# Changing a minibinder against a transposase IS200-like domain-containing protein

The target is a transposase IS200-like domain-containing protein from Pseudomonadota.

Target sequence: MSRYHRAWQPGGTWFFTLNLADRRRSLLTDHVAVLRRVVRQVQQRHPFTVHGWVVLPEHLHCVLELPATDSDFALRWRLIKGHFSRSIPPGEFISLSRRRHGERGIWQRRYWEHRIRNERDYRMHMDYLHFNPVKHGWVTRVRDWPYSTFHRLVAMGVYAEDWGGAMAI

Starting binder: MVKLSKSDAKLFVSIYEYLEEMLKNPGEFGRPSPDDPDDPDDDPDDPDPDNPDDVKKFIEKIFDIEKQKKLYEKLKKQLKKQ

Computed backbone of the complex, before any changes:
Amino acid sequence: MSRYHRAWQPGGTWFFTLNLADRRRSLLTDHVAVLRRVVRQVQQRHPFTVHGWVVLPEHLHCVLELPATDSDFALRWRLIKGHFSRSIPPGEFISLSRRRHGERGIWQRRYWEHRIRNERDYRMHMDYLHFNPVKHGWVTRVRDWPYSTFHRLVAMGVYAEDWGGAMAI
Amino acid sequence: MVKLSKSDAKLFVSIYEYLEEMLKNPGEFGRPSPDDPDDPDDDPDDPDPDNPDDVKKFIEKIFDIEKQKKLYEKLKKQLKKQ
């Protein structure tokens, strides 16, 4: 029997966007080594497969595949956000103390979650996240953004090296 | 301003048009994360994940839709001339 419901498989493949609360800062790229370490630590205890991930100065996008037996991505994000926040030098966040409406730490409270539904949806979200640094004007070529799974995917033959090679101006 | 090659302009245009499909049916493609019982802060200005208008506003904010729309319209004109 054909599985017409592939997009309904337990765990699933998901696209996420997480933003810093203060998007004028560049904390994610300034502390990208901390972010990578925290993500690996959480991944060891709560496995997931990274299909794509791009880190911008104040937000990130990723496509993650979750195991059917442990698909709690809310727990994973809570741990990642919490460990990252605790690992950042305290002086950078003294002004981010509690506010009315309950703002905390350095992250926007809500992230965007989208379950990948099909091959077109997957490709569009993968292209979106990898093209994002060019779209925002940080670089003129996708290959020039270091905080990206693009380079690994080029090595795997998924993208051509010059994919997204826009010229500035 | 970034000038995009013809192929990159087509890429951006196709990505933006897909985002526009999401805006027509925002709850079908995704949502703001729901309330987390381990995060007790409740902000009345937070989007309601079950309200389509709130979800649309959230998408517009996190994806910078106004900036992207302006770029999209510029690139569409560029591609028509070519």
């Amino acid at each position: 029997m054909s599985r017409y419901h592939r997009a309904w498989q337990p765990g699933g493949t998901w696209f996420f966007t997480l933003n810093l609360a203060d998007r004028r800062r560049s904390l994610l790229t300034d502390h990208v080594a901390v972010l990578r370490r925290v993500v690996r630590q959480v991944q060891q205890r709560h496995p997931f497969t990274v299909h794509g991930w791009v880190v911008l100065p104040e937000h990130l996008h990723c496509v993650l595949e979750l195991p059917a037996t442990d698909s709690d991505f809310a727990l994973r994000w809570r741990l990642i956000k919490g460990h990252f926040s605790r690992s950042i030098p305290p002086g950078e966040f003294i002004s981010l103390s509690r506010r009315r409406h309950g703002e905390r730490g350095i992250w926007q409270r809500r992230y965007w979650e989208h379950r990948i539904r099909n091959e077109r949806d997957y490709r569009m979200h993968m292209d979106y996240l990898h093209f994002n640094p060019v779209k925002h004007g940080w670089v003129t070529r996708v290959r020039d953004w270091p905080y990206s799974t693009f380079h690994r995917l080029v090595a795997m033959g998924v993208y051509a090296e010059d994919w997204g090679g826009a010229m500035a101006i | 301003m970034v000038k995009l090659s013809k192929s990159d302009a087509k890429l951006f245009v196709s990505i933006y048009e897909y985002l526009e499909e999401m805006l027509k049916n925002p709850g079908e493609f995704g949502r703001p994360s729901p309330d987390d019982p381990d995060d007790p802060d409740d902000d009345p200005d937070d989007p309601d994940p079950d309200n389509p208008d709130d979800v649309k506003k959230f998408i517009e904010k996190i994806f910078d839709i106004e900036k992207q729309k302006k770029l999209y319209e510029k690139l569409k004109k560029q591609l028509k001339k070519q």

Every structure and effect described here comes from computational prediction rather than measurement.

## Isoleucine 15 to aspartate, proline 32 to phenylalanine

What happens when the binder's first helix gains a charge and its strand gains an aromatic ring? Predicted binding is weaker.

Ile15 lies against the target's Met124, Asp127 and Tyr128. Aspartate forms a salt bridge with target Arg123, but leaves Tyr128 and sits near the similarly charged Asp127. Phe32 keeps proline's target neighbours, Arg110 and Trp112, and the binder shifts. Either change could be responsible.

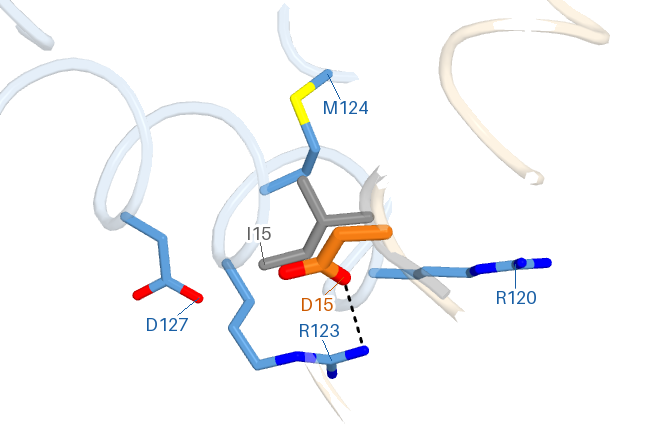
Isoleucine 15 (gray) to aspartate (orange) near target Arg123, Met124 and Asp127 (blue), with the old binder laid onto the new pose. In every panel, a dashed line is a polar contact in that particular model; only those that persist from model to model count as bonds in the text.

## Valine 2 to isoleucine

Does an extra carbon near the binder's N-terminus matter? The modelled interaction is about the same, so valine stays. Val2 only grazes the target's Val134 and Gly137, and isoleucine finds no lasting partner.

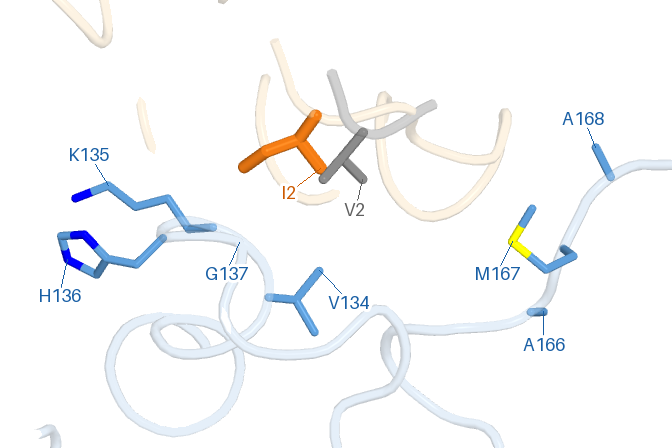
Valine 2 to isoleucine, with target Val134, Gly137 and Ala166.

## Lysine 61 to glutamate

What about reversing a charge in the second helix? Predicted binding hardly moves, and lysine remains. Lys61 brushes the target's Arg23 and Gln108, while glutamate brushes only Arg23, probably too lightly for its charge to count.

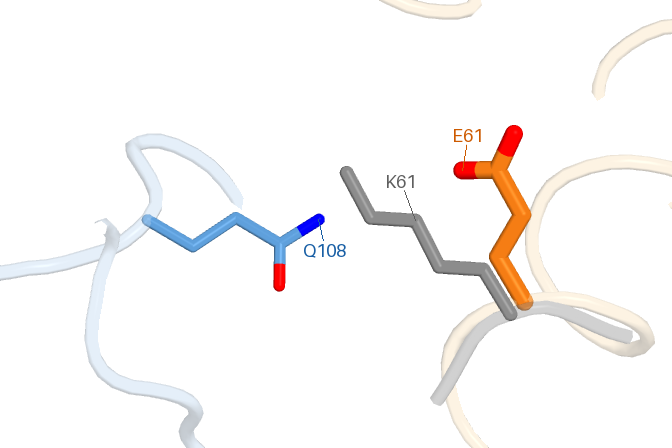
Lysine 61 to glutamate, with target Gln108.

## Leucine 11 to isoleucine

Can moving a side chain's branch point in the first helix make a difference? The modelled interaction gets stronger, making this variant the best design so far.

Both residues rest against the target's Phe131 and Trp163, aromatic partners suited to a hydrocarbon side chain. Isoleucine drops the contact with target Asp127, though that does not clearly explain the gain.

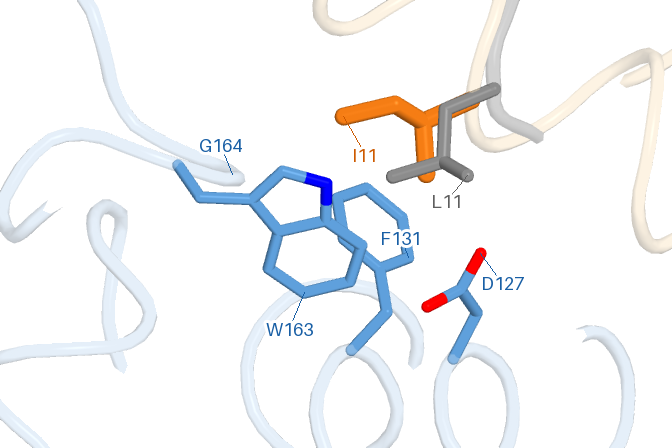
Leucine 11 to isoleucine beside target Asp127, Phe131 and Trp163.

## Proline 49 to tryptophan

How does a bulky ring fare in the binder's long acidic loop? It weakens predicted binding, so proline stays.

Either residue touches the target's Arg110, but with tryptophan, binder Asp46 and Pro47 stop packing against that arginine. Proline's rigidity may help shape the loop around it.

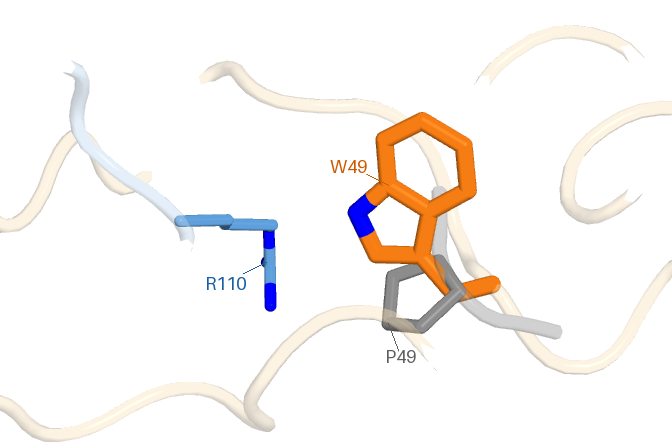
Proline 49 to tryptophan beside target Arg110.

## Glycine 30 to tyrosine

What if the residue just before the binder's strand acquires a side chain? Predicted binding is much weaker, and the variant is dropped.

Gly30 barely meets the target. Tyrosine reaches the target's Phe15, Trp112 and His114 and hydrogen-bonds to His125. However, binder Arg31 loses its salt bridge to target Glu113, and binder Pro32 and Pro47 lose their packing against target Arg110. Fitting the ring in may disturb the strand more than the new contacts can repay.

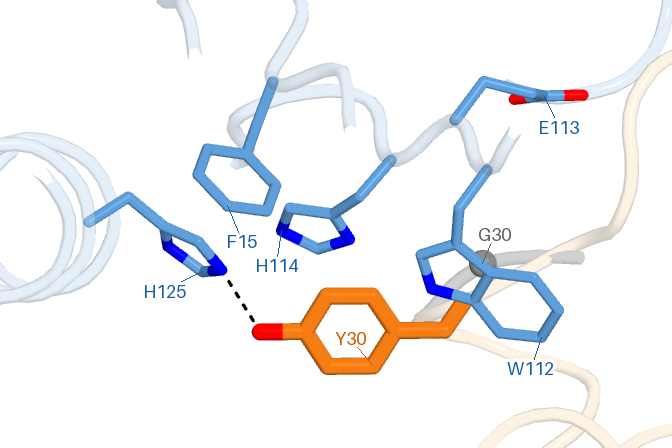
Glycine 30 to tyrosine among target Phe15, Trp112, His114 and His125.

## Serine 14 to glutamate, proline 34 to threonine

What comes of adding an acid to the first helix while replacing a loop proline? The modelled interaction strengthens, and both changes carry forward.

Glu14 settles against the target's Met124, which serine only skims. Thr34 engages target Arg109, whereas proline makes little contact. Nearby, binder Asp35 gains target Ala74, although the strand loses some polar contacts. Closer packing at either site could explain the gain.

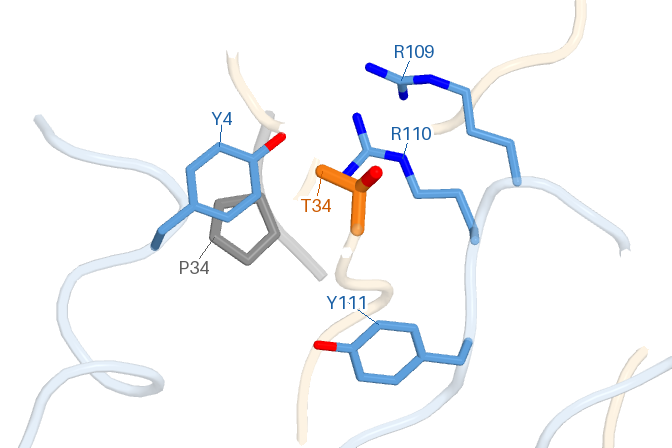
Proline 34 to threonine near target Arg109 and Arg110, with the old binder laid onto the new pose.

## Isoleucine 11 to glutamine, isoleucine 15 to aspartate

How does the first helix respond to two polar replacements? Predicted binding is roughly unchanged, and neither is kept.

Gln11 trades the target's Phe131 and Trp163 for a hydrogen bond to its Asp127. Asp15 again loses target Tyr128 and brings its charge near Asp127. The new bond might offset a cost, but the two effects cannot be separated.

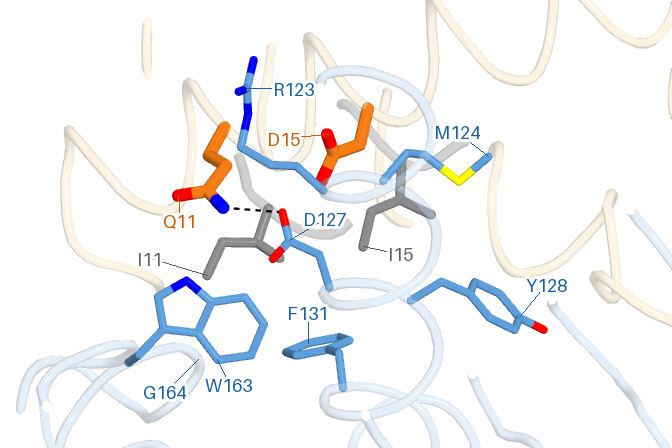
Isoleucine 11 to glutamine and isoleucine 15 to aspartate, with target Asp127, Tyr128 and Phe131.

## Threonine 34 to proline, glutamine 68 to aspartate

What if the loop proline returns alongside an acid in the third helix? The modelled interaction gets weaker, so the best design so far stands.

Gln68 leans on the target's Lys135, and aspartate turns that into a salt bridge. Pro34 gives up target Arg109, while binder Asp35 loses target Ala74 and Trp77. This fits a preference for threonine at 34, though neither variant tests it alone.

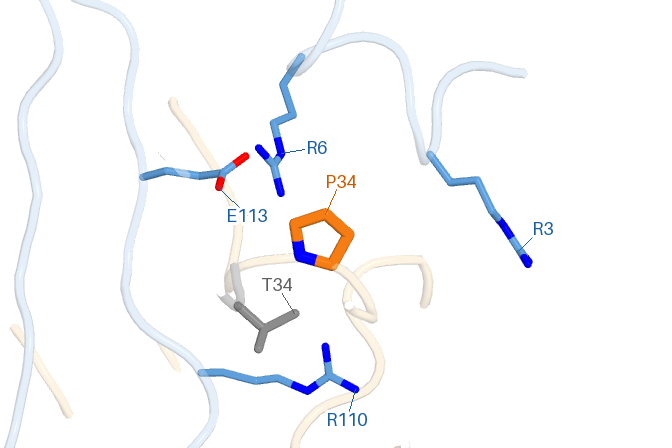
Threonine 34 to proline near target Arg110 and Glu113, with the old binder laid onto the new pose.

## Leucine 4 to tyrosine, glycine 27 to leucine

Do larger side chains in two loops alter the picture? Predicted binding is stronger, and both join the best design so far.

Leu4 touches only the target's Phe131, while tyrosine's broad ring also covers Val134, Gly164, Gly165 and Ala166. Binder Lys3 gains a backbone hydrogen bond with target Met167, and binder Asp8 rearranges its contacts. Leu27 has no steady partner, so tyrosine is the likelier contributor, but that remains an inference.

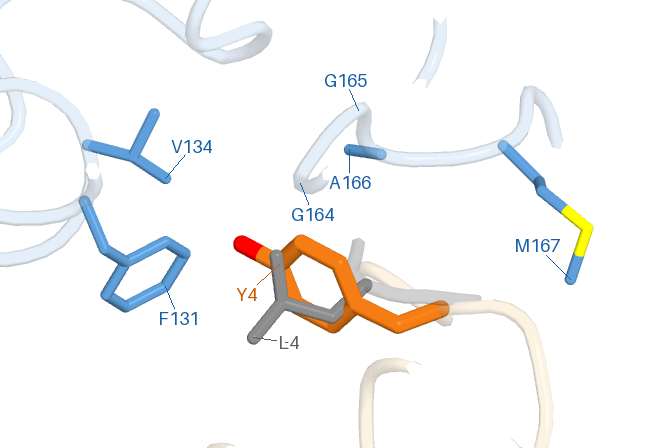
Leucine 4 to tyrosine near target Phe131, Val134 and Ala166, with the old binder laid onto the new pose.

## Aspartate 35 to glutamine, isoleucine 59 to leucine

What follows from neutralising a loop acid and reshaping a second-helix side chain? The modelled interaction holds level, and the pair is set aside.

Gln35 replaces a salt bridge to the target's Lys81 with a hydrogen bond, still touching Ala74 and Arg78. Leu59 meets target Trp112 as isoleucine does. Both seem to fill the old roles.

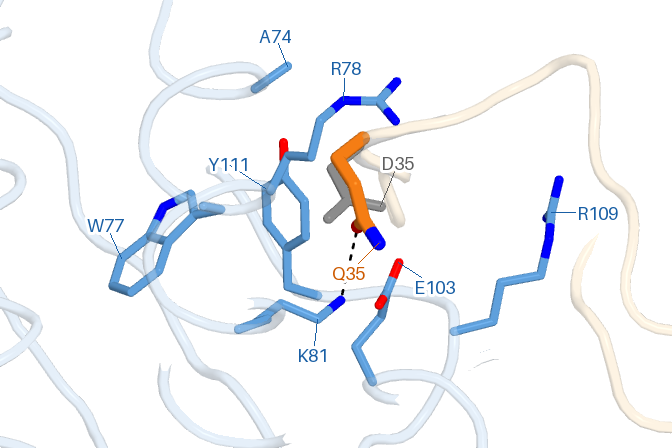
Aspartate 35 to glutamine beside target Ala74, Arg78 and Lys81.

## Isoleucine 15 to aspartate, aspartate 43 to proline

How does aspartate at 15 do when paired with a new loop proline? The modelled interaction gets far weaker, and both changes are discarded.

The binder shifts, with Asp15 leaving the target's Asp127, keeping Tyr128 and forming a salt bridge to Lys135. Pro43 adds a contact with target Arg109, but binder Tyr4 loses target Gly164 and Gly165. The displacement may be the cost, and either change could cause it.

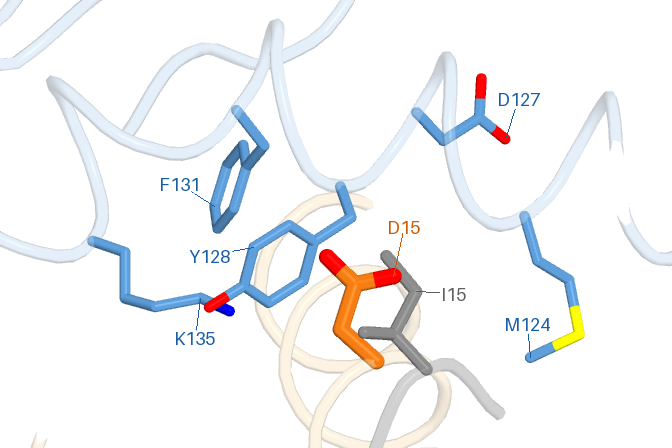
Isoleucine 15 to aspartate, with target Asp127, Tyr128 and Lys135.

## Glutamate 21 to glutamine

Does this first-helix position need its charge? Predicted binding is about the same without it, and glutamate is retained. The salt bridge to the target's Arg120 disappears, and binder Tyr18 moves from target Arg120 and Asp121 to His125. That bridge apparently contributes little.

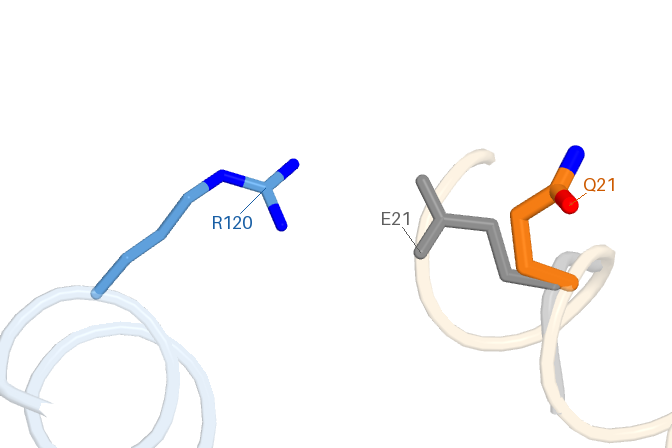
Glutamate 21 to glutamine, with target Arg120.

## Isoleucine 11 to threonine

What does a smaller, polar residue do at this helix position? It leaves the modelled interaction essentially unchanged, so isoleucine stays. By now Ile11 touches only the target's Asp127, a contact that the similarly branched threonine preserves.

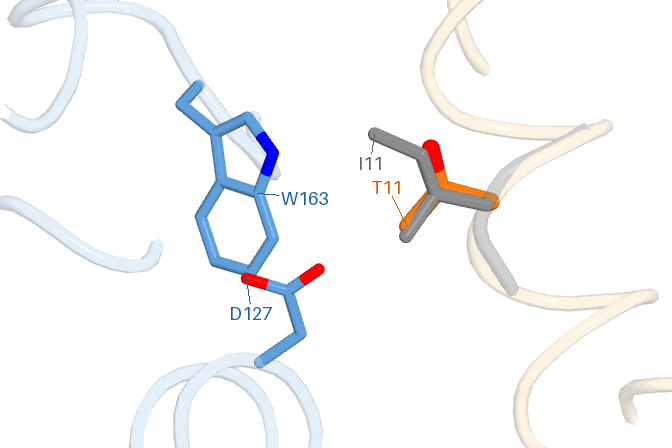
Isoleucine 11 to threonine, with target Asp127 and Trp163.

## Proline 32 to phenylalanine

How does this strand change behave on its own? Predicted binding weakens, and proline keeps its place.

Phenylalanine still lies against the target's Arg110 and Trp112 but loses the backbone hydrogen bond to Arg110. Binder Val55 also leaves target Trp112, and binder Phe58 leaves target Arg110 and Tyr111. The larger ring may crowd its neighbours, and could have contributed to the first variant's decline.

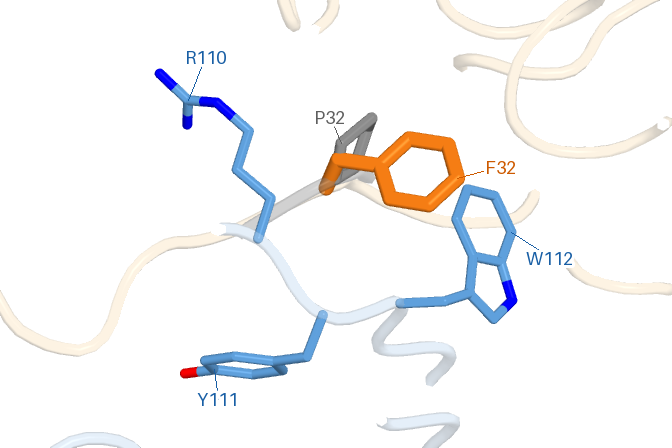
Proline 32 to phenylalanine beside target Arg110, Tyr111 and Trp112.

## Tyrosine 18 to glutamine, aspartate 39 to serine

What happens without this helix ring and this loop charge? There is little difference in predicted binding, and neither change is adopted.

Gln18 keeps the target's Met124 but loses Arg120 and the hydrogen bond to Asp121. Ser39 gives up a salt bridge to target Arg100 and a backbone hydrogen bond to Arg109. These contacts may be dispensable, or offset by new ones such as binder Met22 against target Trp112.

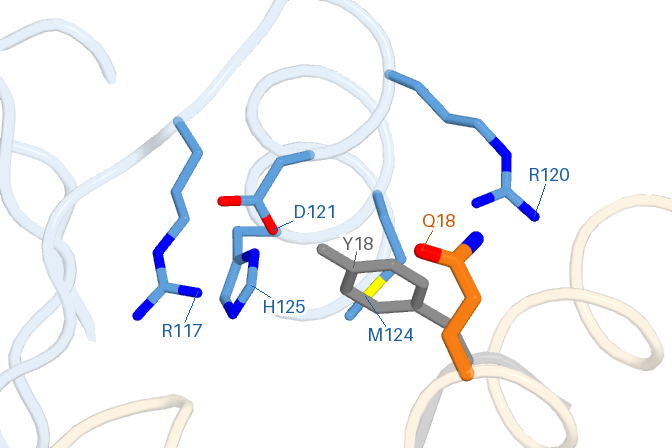
Tyrosine 18 to glutamine, with target Arg120, Asp121 and Met124.

## Proline 40 to leucine

Does a more flexible hydrophobic residue matter in the acidic loop? The modelled interaction stays much as it was, so proline remains.

Pro40 has no stable partner, whereas leucine reaches the target's Arg109 and Arg110. Target Arg109 gains a salt bridge with binder Asp39 and loses one with binder Asp46, perhaps an even exchange.

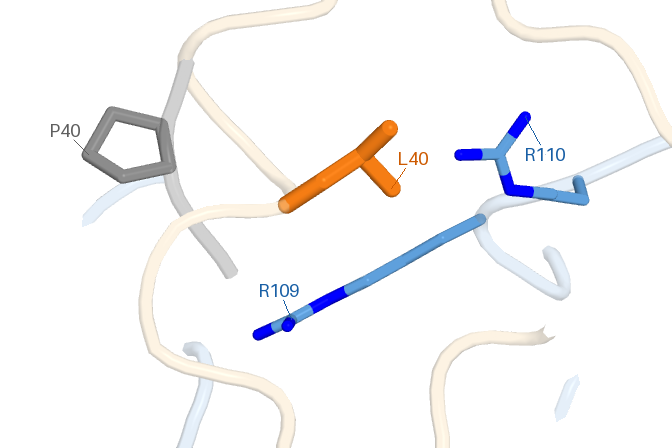
Proline 40 to leucine beside target Arg109 and Arg110.

## What this target wants from a binder

The best design overall combines leucine 4 to tyrosine, leucine 11 to isoleucine, serine 14 to glutamate, glycine 27 to leucine and proline 34 to threonine. Its predicted binding is far stronger than the starting binder's, and its interface is modelled with confidence.

Final binder: MVKYSKSDAKIFVEIYEYLEEMLKNPLEFGRPSTDDPDDPDDDPDDPDPDNPDDVKKFIEKIFDIEKQKKLYEKLKKQLKKQ

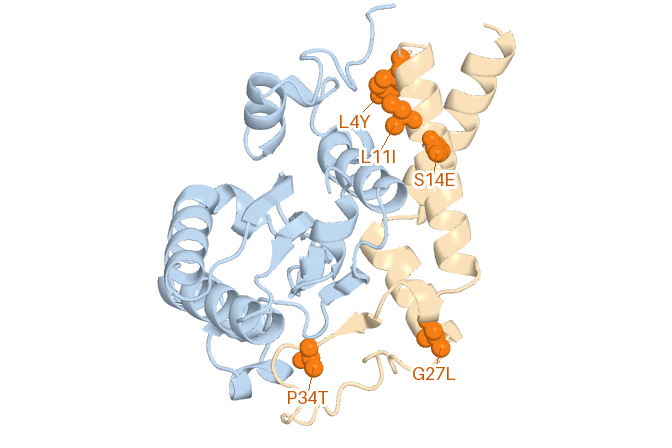
The final complex, with the target pale blue, the binder pale orange and side chains that differ from the start as orange spheres.

The predictions favor hydrophobic coverage of two target patches. Binder Tyr4, Phe12 and Ile15 cover the surface around the target's Tyr128 and Phe131, while binder Phe58, Ile59, Ile62 and Phe63 surround target Trp112. Isoleucine outperforms leucine at 11, although threonine later does about as well. Tyr4, Glu14 and Thr34 add packing, but each has support only from paired changes.

The predictions also favor an undisturbed strand, with binder Arg31 and Ser33 pairing backbones with target Glu113 and Tyr111. Beyond it, an acidic loop complements the target's Arg109, Arg110 and other basic residues, though several individual salt bridges appear expendable.

The changes to avoid are bulky aromatics in place of binder Gly30, Pro32 or Pro49, each of which costs existing contacts and weakens predicted binding. Aspartate at 15 is also doubtful: it is never tested alone, but no variant carrying it comes out ahead.